Scientist: This site mixes aromatic side chains, strand backbone and charges of both signs, and anything covering it has to make up for the water it displaces. How does a nanobody manage that on this SH2 domain-containing protein from Percomorphaceae?

The target is: MEREGLFIQSIYYGKIGSVVTERLLERFGQDGSFLLRDSETVQGAYCLCVRKAPFVYTYRLSHSTSGWSLQDSGESLRRFEALESLINHYRRVTVTRVGIVPLIAPLNKTQIPDSICEEFLYLEMSSGSSKT

The starting nanobody is: QVQLQESGGGLVQAGGSLRVSCAASGRGSRFVNMAWFRQAPGKEREFLAAMDYRGNTEYGDSVRGRFTISRDYAKNSVDLQLDGLRPEDTAVYYCAASNFVGLFFRNEQDYYWGQGTQVTVSS

Modelled complex:
Amino acid sequence: MEREGLFIQSIYYGKIGSVVTERLLERFGQDGSFLLRDSETVQGAYCLCVRKAPFVYTYRLSHSTSGWSLQDSGESLRRFEALESLINHYRRVTVTRVGIVPLIAPLNKTQIPDSICEEFLYLEMSSGSSKT
Amino acid sequence: QVQLQESGGGLVQAGGSLRVSCAASGRGSRFVNMAWFRQAPGKEREFLAAMDYRGNTEYGDSVRGRFTISRDYAKNSVDLQLDGLRPEDTAVYYCAASNFVGLFFRNEQDYYWGQGTQVTVSS
Repeated sequence: MEREGLFIQSIYYGKIGSVVTERLLERFGQDGSFLLRDSETVQGAYCLCVRKAPFVYTYRLSHSTSGWSLQDSGESLRRFEALESLINHYRRVTVTRVGIVPLIAPLNKTQIPDSICEEFLYLEMSSGSSKT
Repeated sequence: QVQLQESGGGLVQAGGSLRVSCAASGRGSRFVNMAWFRQAPGKEREFLAAMDYRGNTEYGDSVRGRFTISRDYAKNSVDLQLDGLRPEDTAVYYCAASNFVGLFFRNEQDYYWGQGTQVTVSS
């Protein structure tokens, strides 16, 4: 994620877990709001999380030499060189054709008070750089 | 604080039926997928059935045609009707839940898990 541009960094919440994700999208988002996070259970994997009441839909992202893909989306063979290109693609496509919940409004970290982020988890990617 | 609580396990005669239930509670969104697994002593955990948010279902081969999964989205619960029970169905039955899209997960670590309910089938 650190190799991605400013847009991706603004919606990448790191290791916050699915419970925190749901609370953030509920409190600060709307239907169609989305964010990126680490997988809780698969080291080095990432998740795209999208709100559409009554659910938060979680899609696994994979990254290989062939690029980024959105797993379990009906288009899991489609690859993108940049993660922002993947996001832009799925913001444009017709949800009824690909079965993707609409990606309407990125949930930017600047919308979230720092105290809320600290209350749940430290939003750092790291092996050993955090002191908390 | 998501909690999954199974109930309805017990002792039943071979050929009998049992219904196990799982309620999800606590803060958070409702789950996209709910599923049932089981584990007998000395064996690997086995997938039994899953149902997604649209009502699509999938069943494990060993239980297809005997077990029926159902969900009550308003109660945020999932049930598994166990028919034609056999002694080899004796196991701890686990409820699982996930917000990942798709009925089949290659990585069971993406589930929230209940503590399980014992089902014992006597011969």

Colleague: These judgments about binding, like the structures behind them, are computed rather than measured. Numbering runs sequentially along each chain, with no antibody scheme. The binder's CDR3 pairs backbones with target T58 and forms a salt bridge to R60, while CDR1 and CDR2 rest against the target's F55 and Y57.

Scientist: In the binder's CDR3, do G to D at position 102, R to G at 106 and Q to K at 109 weaken binding?

Colleague: No, they are predicted to strengthen it, so this design becomes the current lead. The pose shifts. Where glycine had no steady contact, D102 forms a salt bridge with target R60, despite lying near the like-charged D72. K109 keeps glutamine's contact with target T41 and adds T132, while position 106 stays unengaged. The salt bridge plausibly helps, but its share isn't isolated.

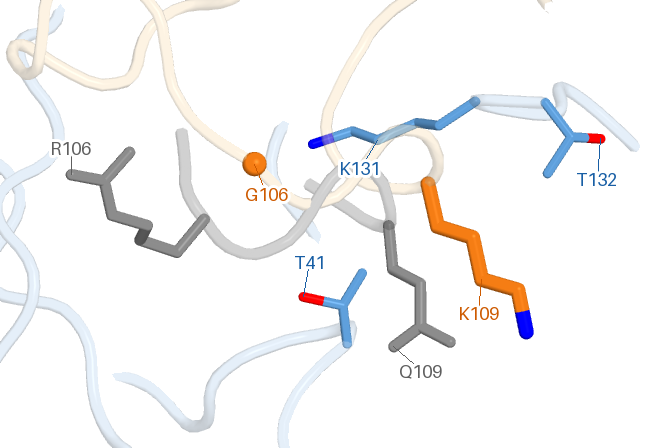
Q to K at 109 and R to G at 106, with old side chains gray, new ones orange, and target T41, K131 and T132 blue. Here and below, any dashes link polar atoms that lie close in one sampled model; the text counts only contacts that most of the models share.

Scientist: Tell me whether V to P at position 32 in CDR1, R to Q at 54 in CDR2 and F to S at 105 in CDR3 affect binding.

Colleague: They seem to: predicted binding improves, and all three carry forward. P32 sits against target F55 and Y57, as valine did. Position 54 loses its faint touch on target V98 and G99, 105 has no steady partner either way, and binder N99 loses its hydrogen bond to target E22. These contacts don't explain the gain, though proline may stiffen the loop.

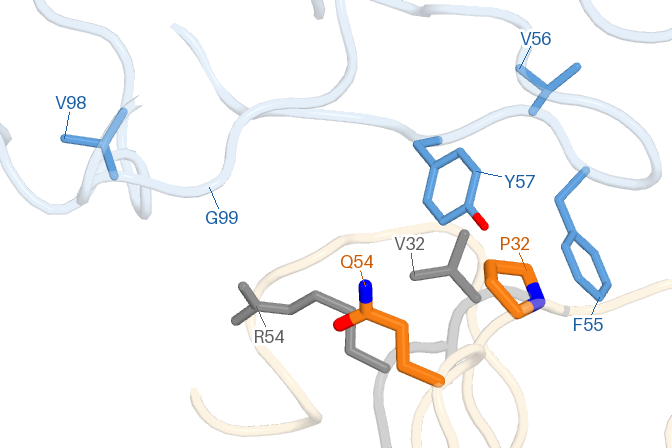
V to P at 32 and R to Q at 54, with target F55, Y57, V98 and G99.

Scientist: With P to L at position 32, Y to W at 53 and Y to M at 112, would binding be weaker than the current lead's, or stronger?

Colleague: Much weaker, most likely, with no reliable pose predicted. In the lead, P32 and Y53 share the target's F55 and Y57, where larger residues may crowd each other. Methionine also lacks the hydroxyl that suits Y112 to hydrogen bonding with target S18.

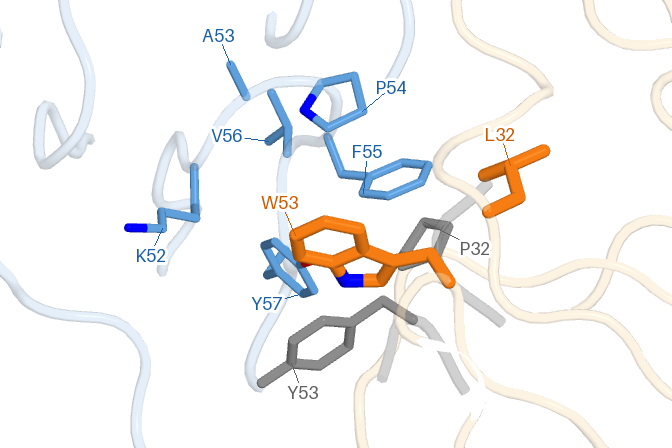
Y to W at 53 and P to L at 32, laid onto the earlier pose, with target F55 and Y57.

Scientist: Comment on whether P to V at position 32 with D to A at 110, in CDR3, favours binding.

Colleague: The pair strongly disfavours predicted binding, and the pose becomes uncertain. Valine fitted against target F55 and Y57 in the starting design, so I suspect alanine more. It cannot reproduce D110's hydrogen bond to target T41 or its salt bridge with R60.

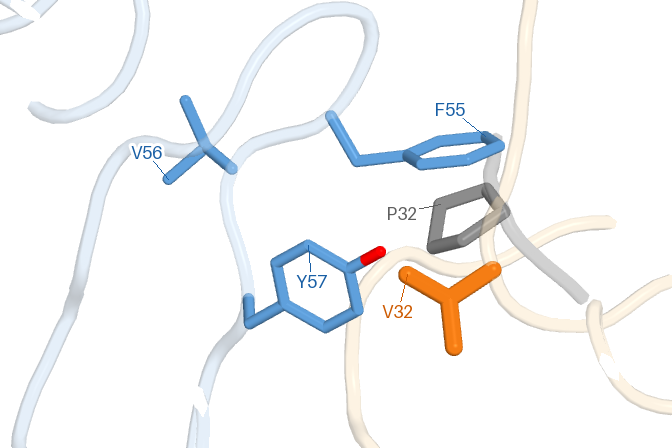
P to V at 32, with target F55, V56 and Y57.

Scientist: G to S at position 26 and F to Y at 31 in CDR1, plus F to M at 100 in CDR3: keep or toss?

Colleague: Toss; predicted binding worsens sharply, with no convincing placement. Binder G26 has no steady contact and F31 only grazes target F55, but F100 lies against target C47, T58 and R60. Flexible methionine may be a poor replacement for that flat ring.

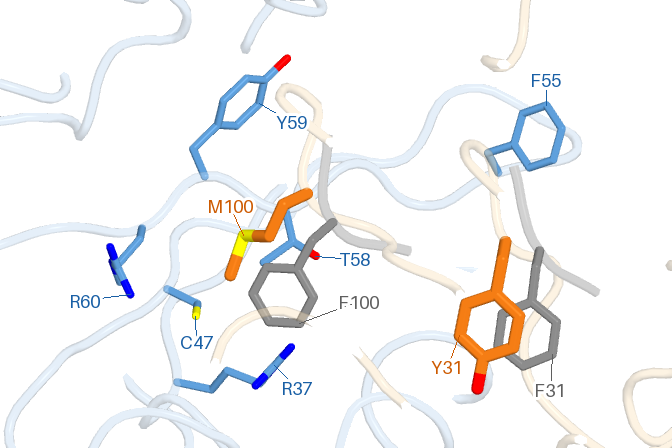
F to M at 100 and F to Y at 31, with target C47, F55, T58 and R60.

Scientist: Describe the consequence of R to G at position 27, F to K at 31 and D to S at 102.

Colleague: Decline. It is a steep one in the prediction, leaving no trustworthy pose. Removing binder R27 could ease repulsion with target R23, but serine gives up the salt bridge to R60, and lysine brings charge to a position near the target's nonpolar F55.

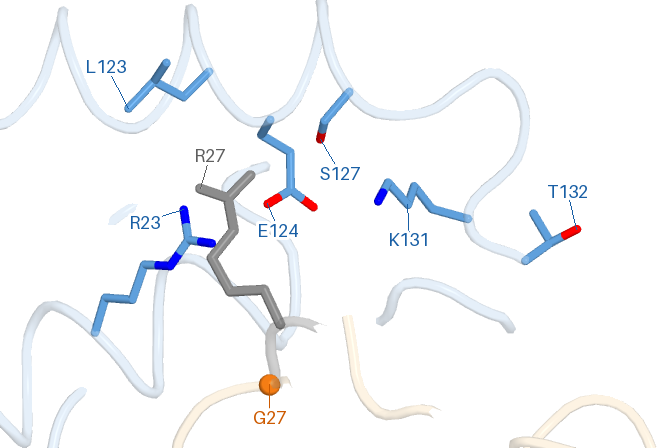
R to G at 27, with target R23, E124 and S127.

Scientist: Do F to N at position 100, V to A at 101 and D to M at 110, all in CDR3, weaken binding?

Colleague: Yes, greatly, by prediction, and no clear pose emerges. The lead's V101 nestles against target Y57 and Y59 while its backbone bonds to T58. Alanine could keep that bonding but would fill less space. F100's ring and D110's charge disappear too, so the blame can't be divided.

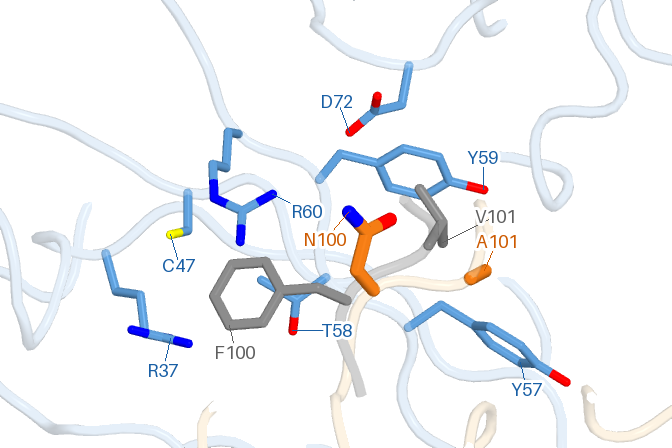
V to A at 101 and F to N at 100, laid onto the earlier pose, with target C47, Y57, Y59 and R60.

Scientist: Tell me whether G to K at position 28, P to F at 32 and N to W at 99 affect binding.

Colleague: They seem to: modelled binding weakens greatly, without a dependable pose. The lead's N99 hydrogen bonds to target T58, G28 just brushes E22, and P32 meets F55 and Y57. Every replacement is bulkier, so crowding is a reasonable guess.

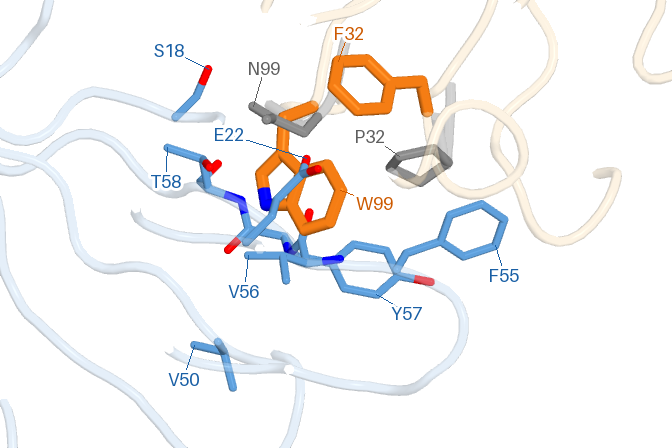
N to W at 99 and P to F at 32, laid onto the earlier pose, with target E22, F55, Y57 and T58.

Scientist: Would R to N at position 27, G to Q at 28 and Y to H at 111 make binding weaker or stronger?

Colleague: Much weaker, the prediction says. The pose shifts, with N27 giving up arginine's contact with target R23 and just grazing V19. Q28 gains a hydrogen bond to target E22, and H111 loses tyrosine's light touch on R60. The contacts don't account for so large a drop, but a new hydrogen bond evidently guarantees nothing.

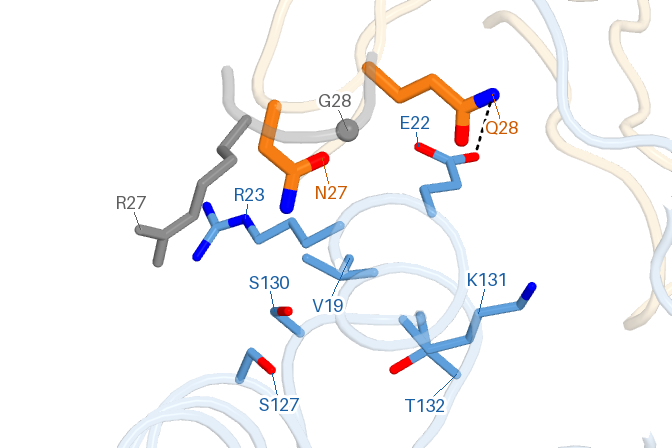
R to N at 27 and G to Q at 28, with target V19, E22 and R23.

Scientist: Comment on whether R to Q at position 27, N to D at 107 and K to L at 109 favour binding.

Colleague: They heavily disfavour it in the prediction, and the binder finds no settled position. The lead's R27 touches target R23, K109 rests on T41, and N107 skims T41, V42 and R60. Leucine may suit that partly polar edge poorly, but the cause is unclear.

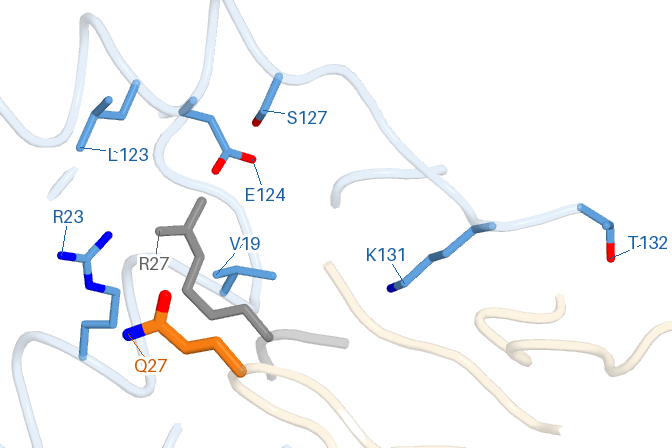
R to Q at 27, with target V19, R23 and E124.

Scientist: N to G at position 99, N to Q at 107 and D to V at 110: keep or toss?

Colleague: Toss; predicted binding is far worse, with no credible pose. Glycine removes the side chain beside target T58 and may loosen the backbone pairing. Valine cannot supply D110's polar bonds to target T41 and R60. Lengthening the lightly engaged 107 has an unknown effect.

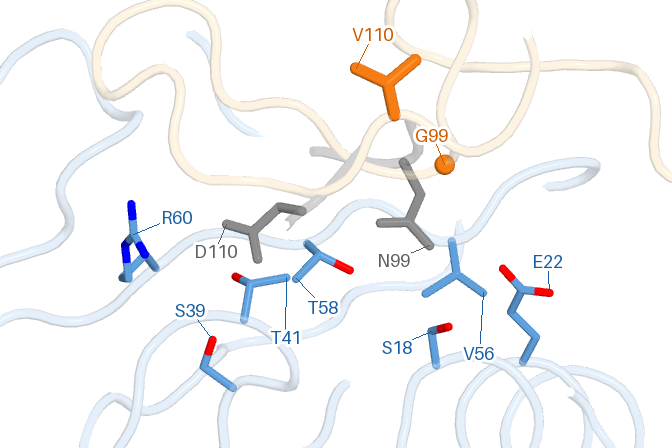
N to G at 99 and D to V at 110, with target T41, T58 and R60.

Scientist: A verdict on R to D at position 27 with F to V at 31?

Colleague: Improvement. That prediction makes this design the current lead. D27 has no steady contact, ending arginine's like-charge encounter with target R23, and V31 grazes F55 as phenylalanine did. The pose shifts: binder N99 regains its hydrogen bond to target E22, rests on V56 and bonds to that residue's backbone. Binder Y53 leaves target Y57, and Y112 lets go of S18. Charge relief may contribute, but designs with neutral residues at 27 fare badly, albeit alongside other substitutions.

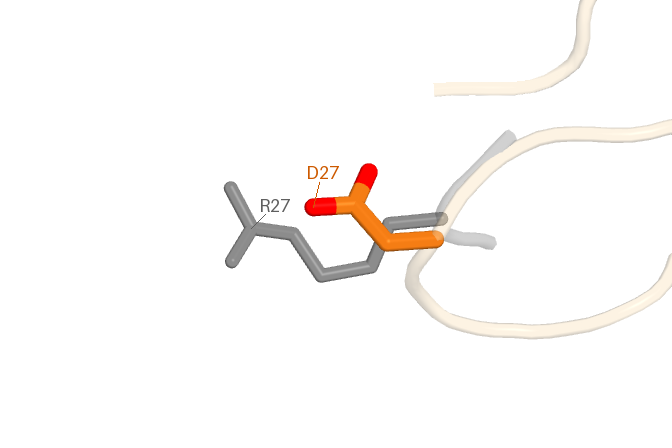
R to D at 27, with the old binder laid onto the new pose and no target residue close enough to draw.

Scientist: Do V to F at position 31, Q to G at 54 and L to G at 103 weaken binding?

Colleague: Yes, predicted binding falls a long way. F31 still only brushes target F55, and the glycines lose faint contacts, 54 with target V98 and G99, and 103 with R97. Binder Y53 regains target Y57, but N99 loses V56 and V101 loses V98. Peripheral residues may therefore help position the central loop.

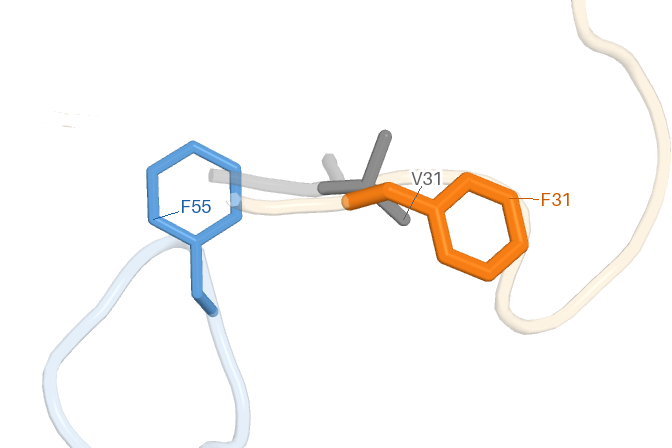
V to F at 31, with target F55.

Scientist: Tell me whether V to F at position 31, P to V at 32 and L to G at 103 affect binding.

Colleague: They seem to: predicted binding weakens greatly, and the pose is unresolved. Proline's contact with target F55 and Y57 is at stake, but the other two substitutions also appear in the previous design, so valine can't be singled out. Earlier leads carry F31, which casts some suspicion on the flexible glycine at 103.

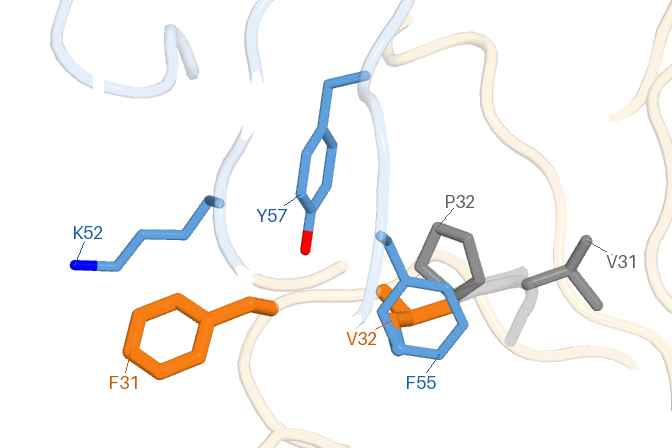
P to V at 32 and V to F at 31, with target K52, F55 and Y57.

Scientist: Would R to K at position 30, D to E at 52 and D to S at 102 bind weaker or stronger?

Colleague: Far weaker, as modelled. K30 keeps arginine's contact with target F55, E52 loses a light touch on V98, and S102 forfeits the R60 salt bridge and only skims D72. In the shifted pose, binder Y73 reaches target F55 and S105 hydrogen bonds to D72, but N99 loses E22 and V56. The new contacts apparently fail to compensate.

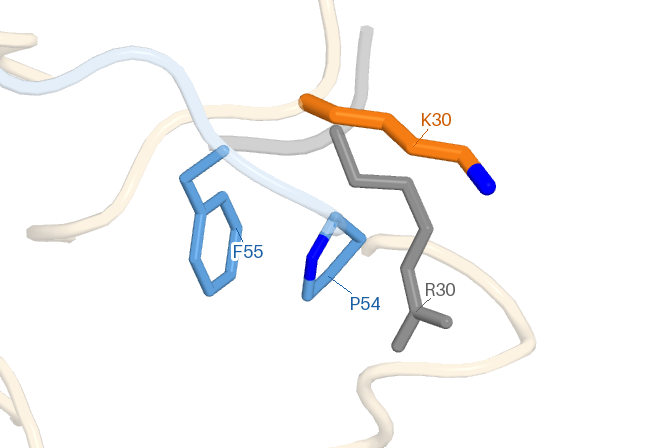
R to K at 30, with target P54 and F55.

Scientist: Which design is best overall?

Colleague: The one that adds D27 and V31 to the first two sets of substitutions. It has a confident modelled interface and is predicted to bind far better than the start.

Its sequence is: QVQLQESGGGLVQAGGSLRVSCAASGDGSRVPNMAWFRQAPGKEREFLAAMDYQGNTEYGDSVRGRFTISRDYAKNSVDLQLDGLRPEDTAVYYCAASNFVDLFSGNEKDYYWGQGTQVTVSS

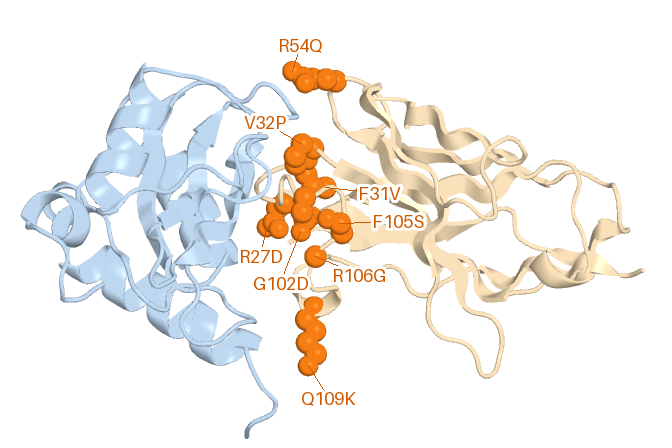
The final complex, with the target pale blue, the binder pale orange and side chains that differ from the start as orange spheres.

Scientist: So what does this target want from a binder?

Colleague: The predictions favour a CDR3 whose backbone pairs with target T58. That loop has a compact polar N99 bonding to target E22, V56 and T58, an aromatic F100 over C47 and R60, and a branched nonpolar V101 against Y57, Y59 and V98. Acidic residues at binder 102 and 110 both engage target R60, while N107, K109 and D110 meet T41.

Around that core, binder R30, P32 and Y53 cover target F55, S29 hydrogen bonds to E26, and E58 pairs with R97. The predictions argue against neutralizing 102 or 110, adding bulk at 32 or 99, and trimming 100, 101 or 103. Since substitutions always come in groups here, each of those warnings is an inference.